# Designing a minibinder for a secreted Pseudomonadota protein

How can a small helical protein cover oily side chains while also satisfying the charges and backbone groups around them? That is the problem posed by this site on a secreted protein from Pseudomonadota. Its loops present tryptophan, tyrosine, histidine and glutamates, while its strands mix leucines with arginines.

Target sequence: MRYCFVLLFAATPALAEPPVVEAVQAAQSGSGWRFDVTVSHPDTGWEHYADGWQVETETGDVLGTRLLAHPHETEQPFTRSLSGMSIPEGITTVYIRTKCLVDGWSRETVQYSLK

Starting binder, 93 residues: DLIEEVQREFARVDGKDDDHAAHAERILRGIERLLREIEKGMDSAELRRLRREYERLRARHKRGPPTPEDVEALLKNIRQVIRLYRRWKAAQQ

Predicted complex (target, then binder):
Amino acid sequence: MRYCFVLLFAATPALAEPPVVEAVQAAQSGSGWRFDVTVSHPDTGWEHYADGWQVETETGDVLGTRLLAHPHETEQPFTRSLSGMSIPEGITTVYIRTKCLVDGWSRETVQYSLK
Amino acid sequence: DLIEEVQREFARVDGKDDDHAAHAERILRGIERLLREIEKGMDSAELRRLRREYERLRARHKRGPPTPEDVEALLKNIRQVIRLYRRWKAAQQ
């Protein structure tokens, strides 16, 4: 009797659905930079929602992180802001990365040129 | 539904700018409301653990302005309390 007939099913990984950056606007003032970032994501409730975005340098250093503090099941897309950011002189391009509670930080970023 | 009431409170006062203190205060109120309701109908090790975590987070909030990490811990706590609340309500059917 052979006991080694084993069918292994590779689990299909769930398709990641990072929050999509729909728009980015930034402005500088005397108190630092303000970013308005519009995202969309198929939030279904407290177990699955877009829970953050952040602004990074090209090398991945985090300049600021914006917590998204509750699900948005019907308000989609939605815009939230981060103010008072310090961006070192010489940086002319930043990168927006988004986070989903389930999937974590997105692998890709959205490039944004500072004026 | 108490979860819906808590969530409406979040949406009603949520501003575009990031205000960690306002986030923390709303989350703390939501957690406490949910815990009180569950405690009317059950007692368990999980419920007691969630209550202890809430009390620790509330005490931390009294000591100073919340950090982003503080708000994250509060969000983790409310998600766990919501999960318990839903299981408790489902078991009553």

Every structure and binding outcome here is computed, and none has been measured. Each design is compared with the parent, the best binder up to that point, and mutations always refer to the binder. At the start, the binder meets the target mainly through helix 1, the loop after it, and helix 4.

## Helix 4 and the target's aromatic loop

Does L75→M improve or worsen binding to the target? It is predicted to worsen it greatly. In the parent, L75 on helix 4 rests against the target's W46, L67 and A69. With methionine, the binder cannot be placed reliably, so there are no new contacts to compare. Both side chains are hydrophobic, which suggests that leucine's compact, branched shape matters here.

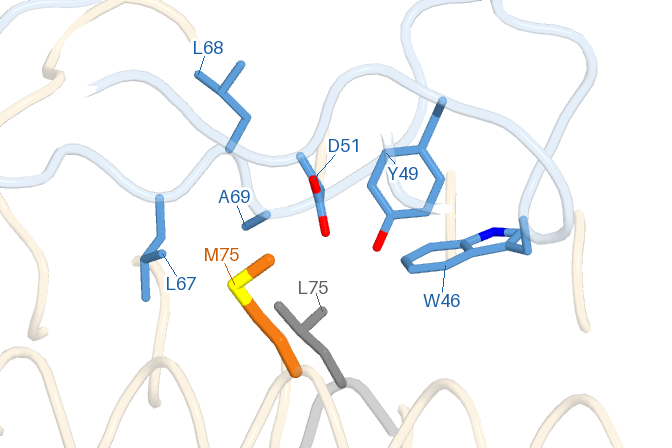
L75→M near the target's W46, L67 and A69, with the old side chain gray, the new one orange and target residues blue. The close-ups each come from a single predicted structure, whose polar contacts are dashed; the description keeps to bonds found in a majority of the models.

How does binding shift, if at all, with R79→P? The prediction shifts sharply downward. The parent's R79, on helix 4, lies against the target's W46 and L101 and hydrogen-bonds to its Y49. The variant finds no convincing position on the target. Proline lacks arginine's reach and hydrogen-bond donors, and it may also distort the helix.

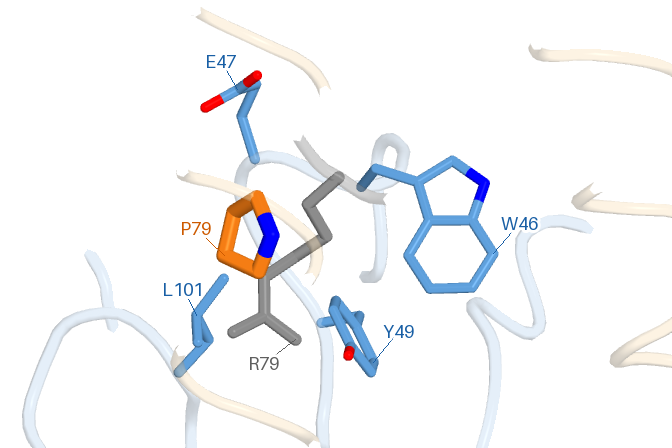
R79→P beside the target's W46, Y49 and L101.

Does R79→K/R83→E cost anything in binding? Yes, much of the predicted binding is lost. On helix 4 of the parent, R79 meets the target's W46, Y49 and L101, while R83 forms a salt bridge with target E47. Lysine lacks arginine's flat guanidinium group, and glutamate reverses the charge. The modelled complex is too uncertain to interpret, and neither mutation can be blamed alone.

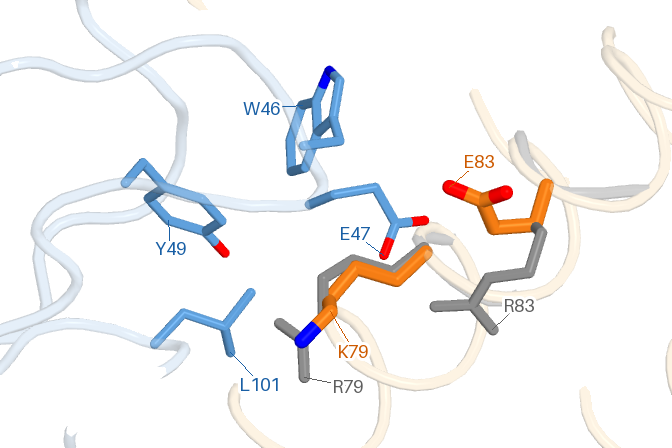
R79→K/R83→E laid onto the parent's pose, with the target's W46, E47, Y49 and L101.

Is it true that the R79→I design binds more poorly than the parent? Yes, it is predicted to bind far more poorly. Isoleucine still touches the target's L101 but gives up the contact with its W46 and the hydrogen bond to its Y49. Binder L75 also loses target L67. Hydrophobic bulk apparently replaces only part of what arginine supplies.

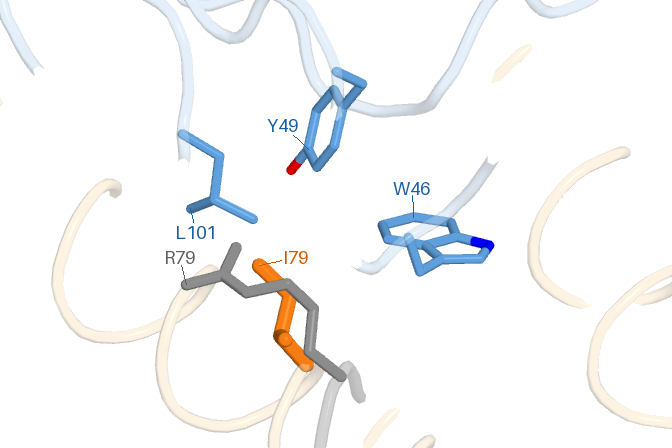
R79→I with the target's W46, Y49 and L101.

Does W88→F reduce affinity for the target? No, computed affinity seems steady. Neither ring at this position, late in helix 4, makes a lasting contact with the target, which probably explains the tolerance. Elsewhere, binder Q7 gains a hydrogen bond to the backbone of target P71, and binder L75 loses target W46 and L67. The starting binder remains the parent.

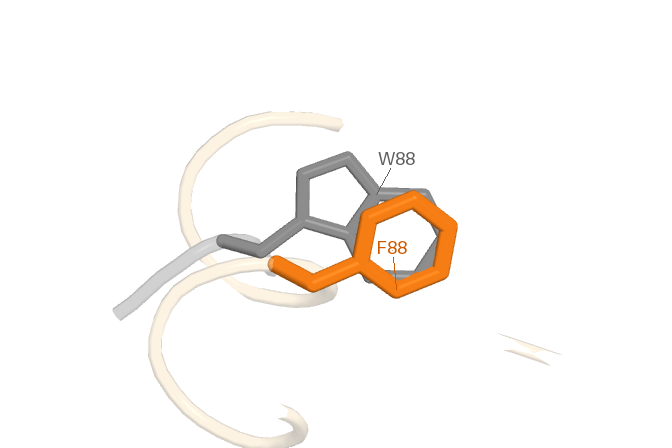
W88→F, with no target residue near enough to be drawn.

## Around the target's H70 and L67

If A11→Y went into the binder, would the complex be more or less stable? Much less stable, by prediction. A11 on helix 1 only grazes the target's H70, whereas tyrosine presses against it and hydrogen-bonds to the backbone of target P71. However, binder Q7 loses its hydrogen bond to target E73, and binder K16 and D17 lose their backbone bonds to target R66. The large ring seems to unsettle its neighbours.

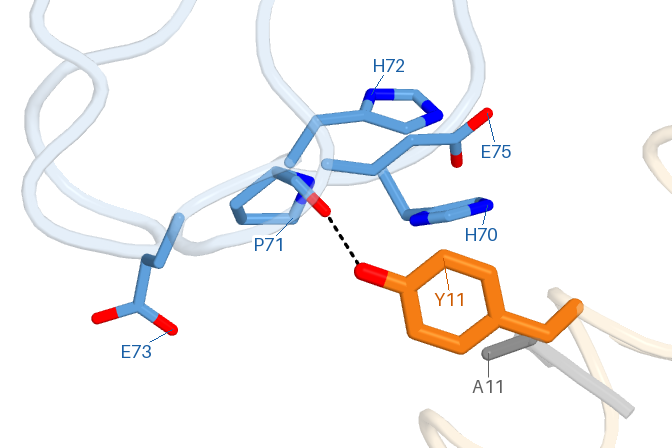
A11→Y near the target's H70, P71 and E73.

Can you tell whether P68→L improves or worsens binding to the target? It is predicted to improve it. Proline at this helix 4 position has no persistent partner, but leucine reaches the target's T65 and L67. Covering this strand with a nonpolar side chain plausibly accounts for the gain, even though binder L75 loses touch with target W46 and L67. This design becomes the parent.

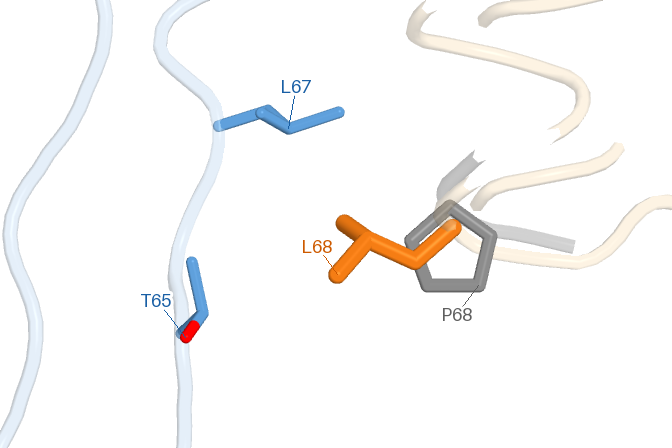
P68→L beside the target's T65 and L67.

## The target's W46 and E47, and the binder's loop

Which way, if any, does binding move with F10→N/R79→Y? Predicted binding falls steeply. The parent's F10, on helix 1, contacts the target's W46 and H70, and binder R79 engages target W46, Y49 and L101. The variant has no dependable modelled position. Changing both neighbours of the tryptophan may leave it poorly covered, but their separate effects are unknown.

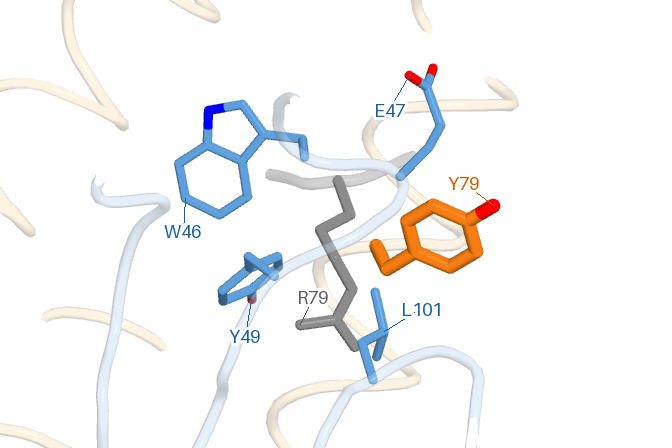
R79→Y among the target's W46, E47, Y49 and L101.

Is there a binding cost to R83→M? Yes, a large one is predicted. Methionine touches the target's E47 but cannot keep arginine's salt bridge to it, and binder I78 loses contact with target W46. Either loss could contribute, although the contacts do not establish why the penalty is so large.

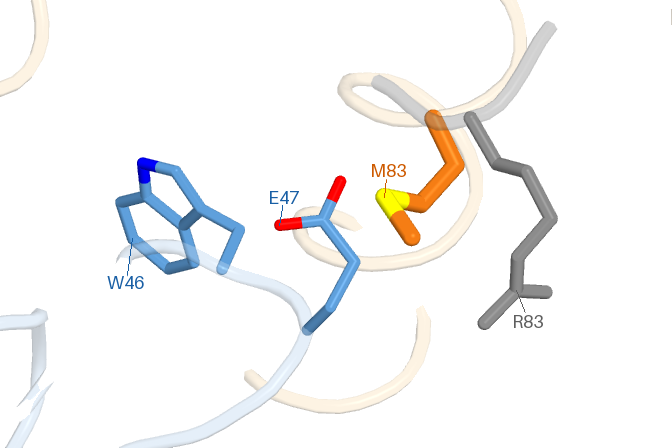
R83→M next to the target's W46 and E47.

Does the D17→T/I78→L design bind more poorly than the parent? No, it is predicted to bind more strongly. In the binder's loop, threonine keeps the backbone hydrogen bond to target R66 but drops aspartate's salt bridge with target R34 and hydrogen bond to target S83. On helix 4, leucine meets target W46 as isoleucine does.

The surroundings rearrange too: binder Q7 settles against target W46 and H70, and binder D14 gains a backbone bond to target R66, while binder K16 loses its backbone bonds and binder D18 its salt bridge. Better packing may outweigh the polar losses, but neither mutation can take the credit alone. Both pass into the new parent.

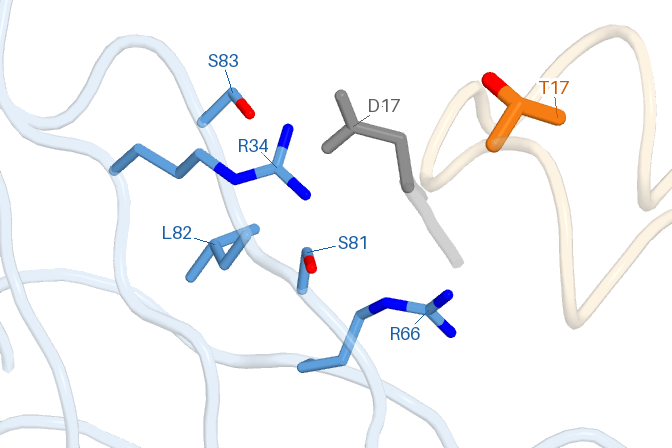
D17→T with the target's R34, R66 and S83.

Does A11→S/R83→M lower affinity? Yes, modelled affinity seems to decrease. Serine turns alanine's glancing contact with target H70 into a hydrogen bond, while methionine again replaces the salt bridge to target E47 with simple packing. Binder Q7 loses its bond to target E73, as it does with tyrosine at position 11. The earlier R83→M result makes methionine a suspect, but serine's share is unresolved.

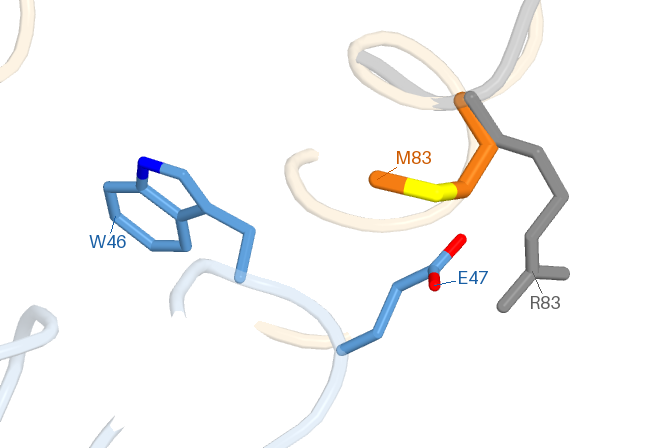
R83→M, from the A11→S/R83→M design, near the target's W46 and E47.

Would D18→V leave the complex more or less stable? It is expected to be less stable. In this parent, loop residue D18 lies against the target's R66 and L82 and hydrogen-bonds to the backbone of its S83. Valine retains only the R66 contact, and nearby hydrogen bonds reshuffle. Its side chain cannot accept a hydrogen bond, which may leave the loop less well anchored.

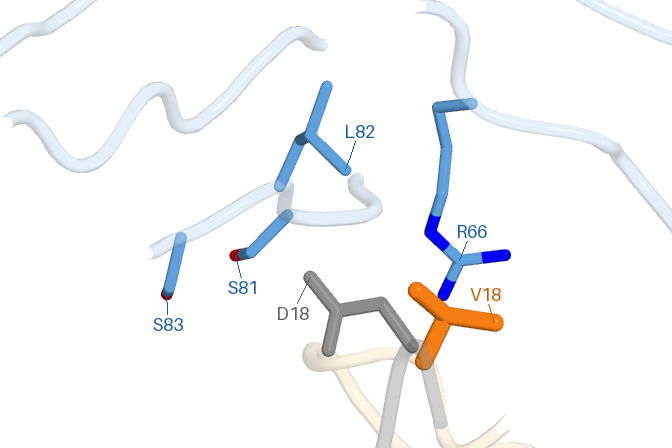
D18→V beside the target's R66, L82 and S83.

## Along the target's strand and histidine loop

Does D14→E improve or worsen binding? Neither; the prediction looks neutral. D14 on helix 1 forms salt bridges with the target's R66 and R80 and touches its H70. Glutamate preserves these, adding packing against target L68 and A69 and hydrogen bonds to target H70 and the A69 backbone. The shared negative charge appears to matter more than the extra contacts. The parent keeps aspartate.

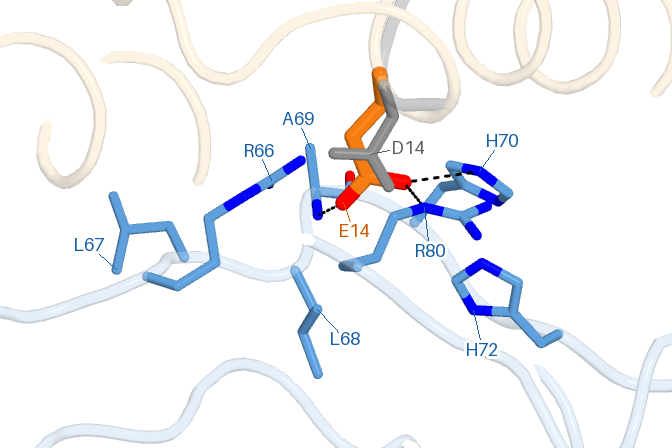
D14→E among the target's R66, L68, A69, H70 and R80.

How does binding respond, if at all, to E72→W? Predicted binding hardly shifts. The parent's E72, on helix 4, leans on the target's L67, and tryptophan extends that contact to target K99 and W105. The contacts do not explain why the wider coverage brings no benefit, and the mutation is not carried forward.

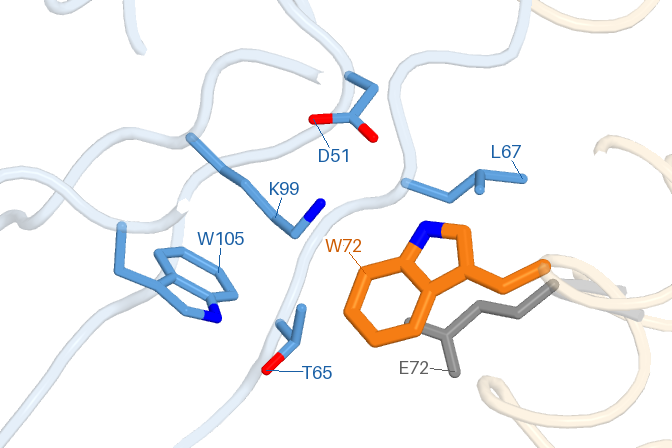
E72→W with the target's L67, K99 and W105.

Does F10→I cost any binding? No, the design gains predicted binding. Phenylalanine spans the target's W46 and H70, whereas isoleucine sits against its A69 and H70. Binder D14 now also touches target A69 and hydrogen-bonds to its backbone, although binder Q7 loses target H70. The smaller side chain may let helix 1 fit this loop more closely. This design becomes the parent.

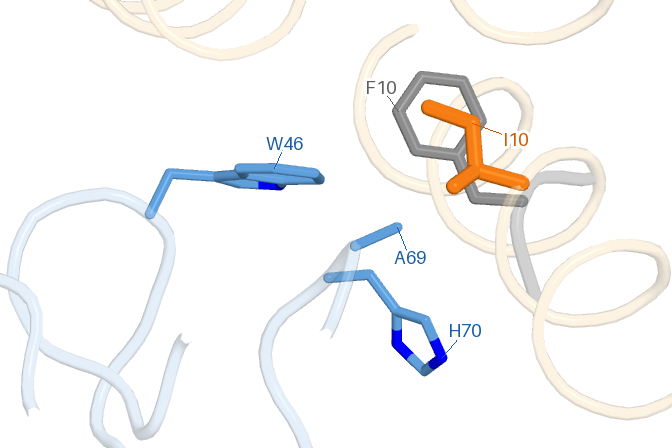
F10→I near the target's W46, A69 and H70.

## The tryptophan patch and the charged edges

Is the I82→E design a weaker binder than the parent? Yes, it is computed to be far weaker. I82 on helix 4 lies against the target's W46, which glutamate scarcely brushes. Binder Q7 also loses its hydrogen bonds to target P71 and E73, and binder I10 loses target H70. A carboxylate favors water over an aromatic face, and that mismatch probably disturbs the wider interface.

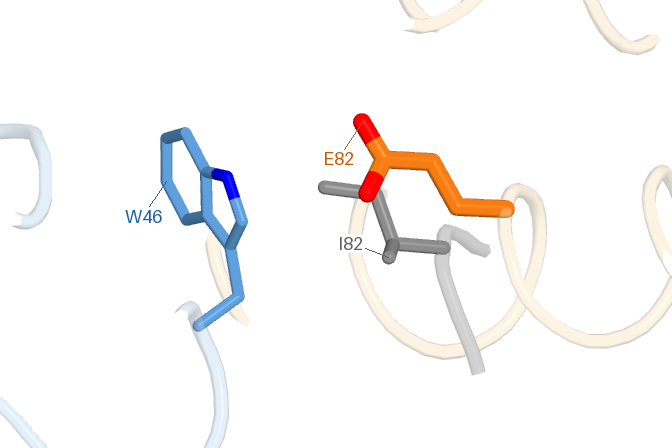
I82→E beside the target's W46.

Does R83→E reduce affinity? No, predicted affinity seems steady. The salt bridge with target E47 disappears, and glutamate finds no regular partner. The bridge thus looks dispensable in this parent, so its loss is not a sufficient explanation for the R83→M result. Methionine itself, or the different parent, may account for the contrast. Arginine is retained.

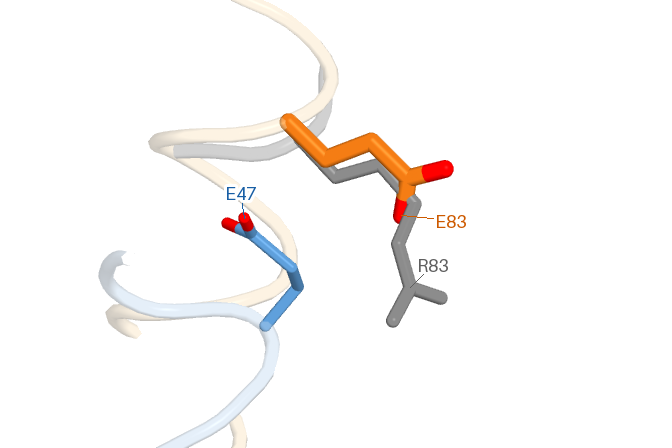
R83→E with the target's E47.

With D14→M/V71→I in the binder, would the complex be more or less stable? Less stable, as modelled. Methionine lies against the target's L68, A69 and H70 but forfeits the salt bridges to its R66 and R80, and binder T17 loses its backbone bond to target R66. On helix 4, isoleucine touches target L67 just as valine does. The lost charge is a plausible cause, consistent with the tolerance of D14→E, but neither mutation is tested alone. The parent is unchanged.

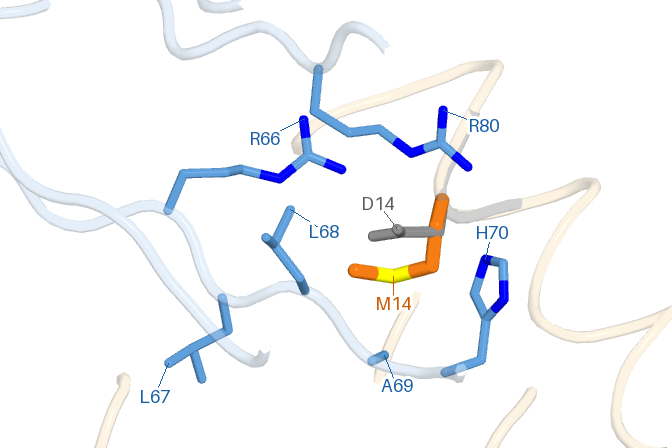
D14→M among the target's R66, L68, A69, H70 and R80.

## The whole interface

The best design overall carries F10→I/D17→T/P68→L/I78→L. It is predicted to bind far better than the starting binder, and its interface is modelled with confidence.

Final sequence: DLIEEVQREIARVDGKTDDHAAHAERILRGIERLLREIEKGMDSAELRRLRREYERLRARHKRGPPTLEDVEALLKNLRQVIRLYRRWKAAQQ

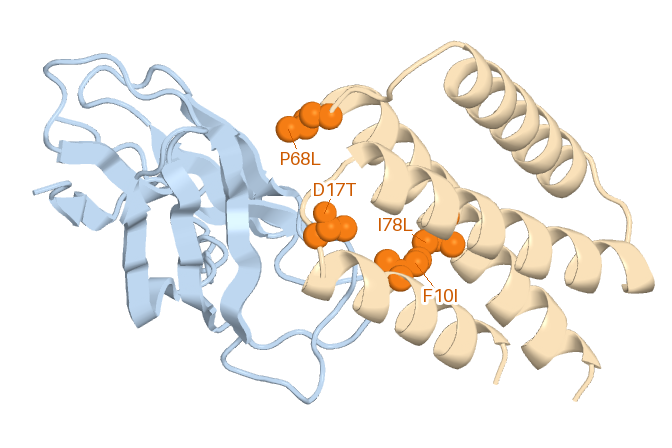
The final complex, with the target pale blue, the binder pale orange and side chains that differ from the start as orange spheres.

On helix 4, the predictions favor aliphatic side chains facing the target's nonpolar surface. Binder L68 and V71 cover target L67, binder L75 meets target A69, and binder L78 and I82 sit against target W46. They also favor arginine at binder position 79, which combines packing against the target's W46 and L101 with a hydrogen bond to its Y49.

On helix 1, they favor isoleucine over phenylalanine at position 10, a small alanine at 11, and either acidic residue at 14, facing the target's R66 and R80. Binder Q7 supplies hydrogen bonds to the target's W46, P71 and E73. In the binder's loop, aspartate is preferred to valine at 18, while T17 is supported only in combination with L78.

The predictions argue against replacing binder R79, and against tyrosine at 11, methionine at 75 or 83, and glutamate at 82. Extra contacts alone, as with the binder's E14 or W72, bring no predicted gain. The favored binder covers the target's tryptophan and leucine patches with closely fitting nonpolar side chains and keeps an acidic partner beside its arginines.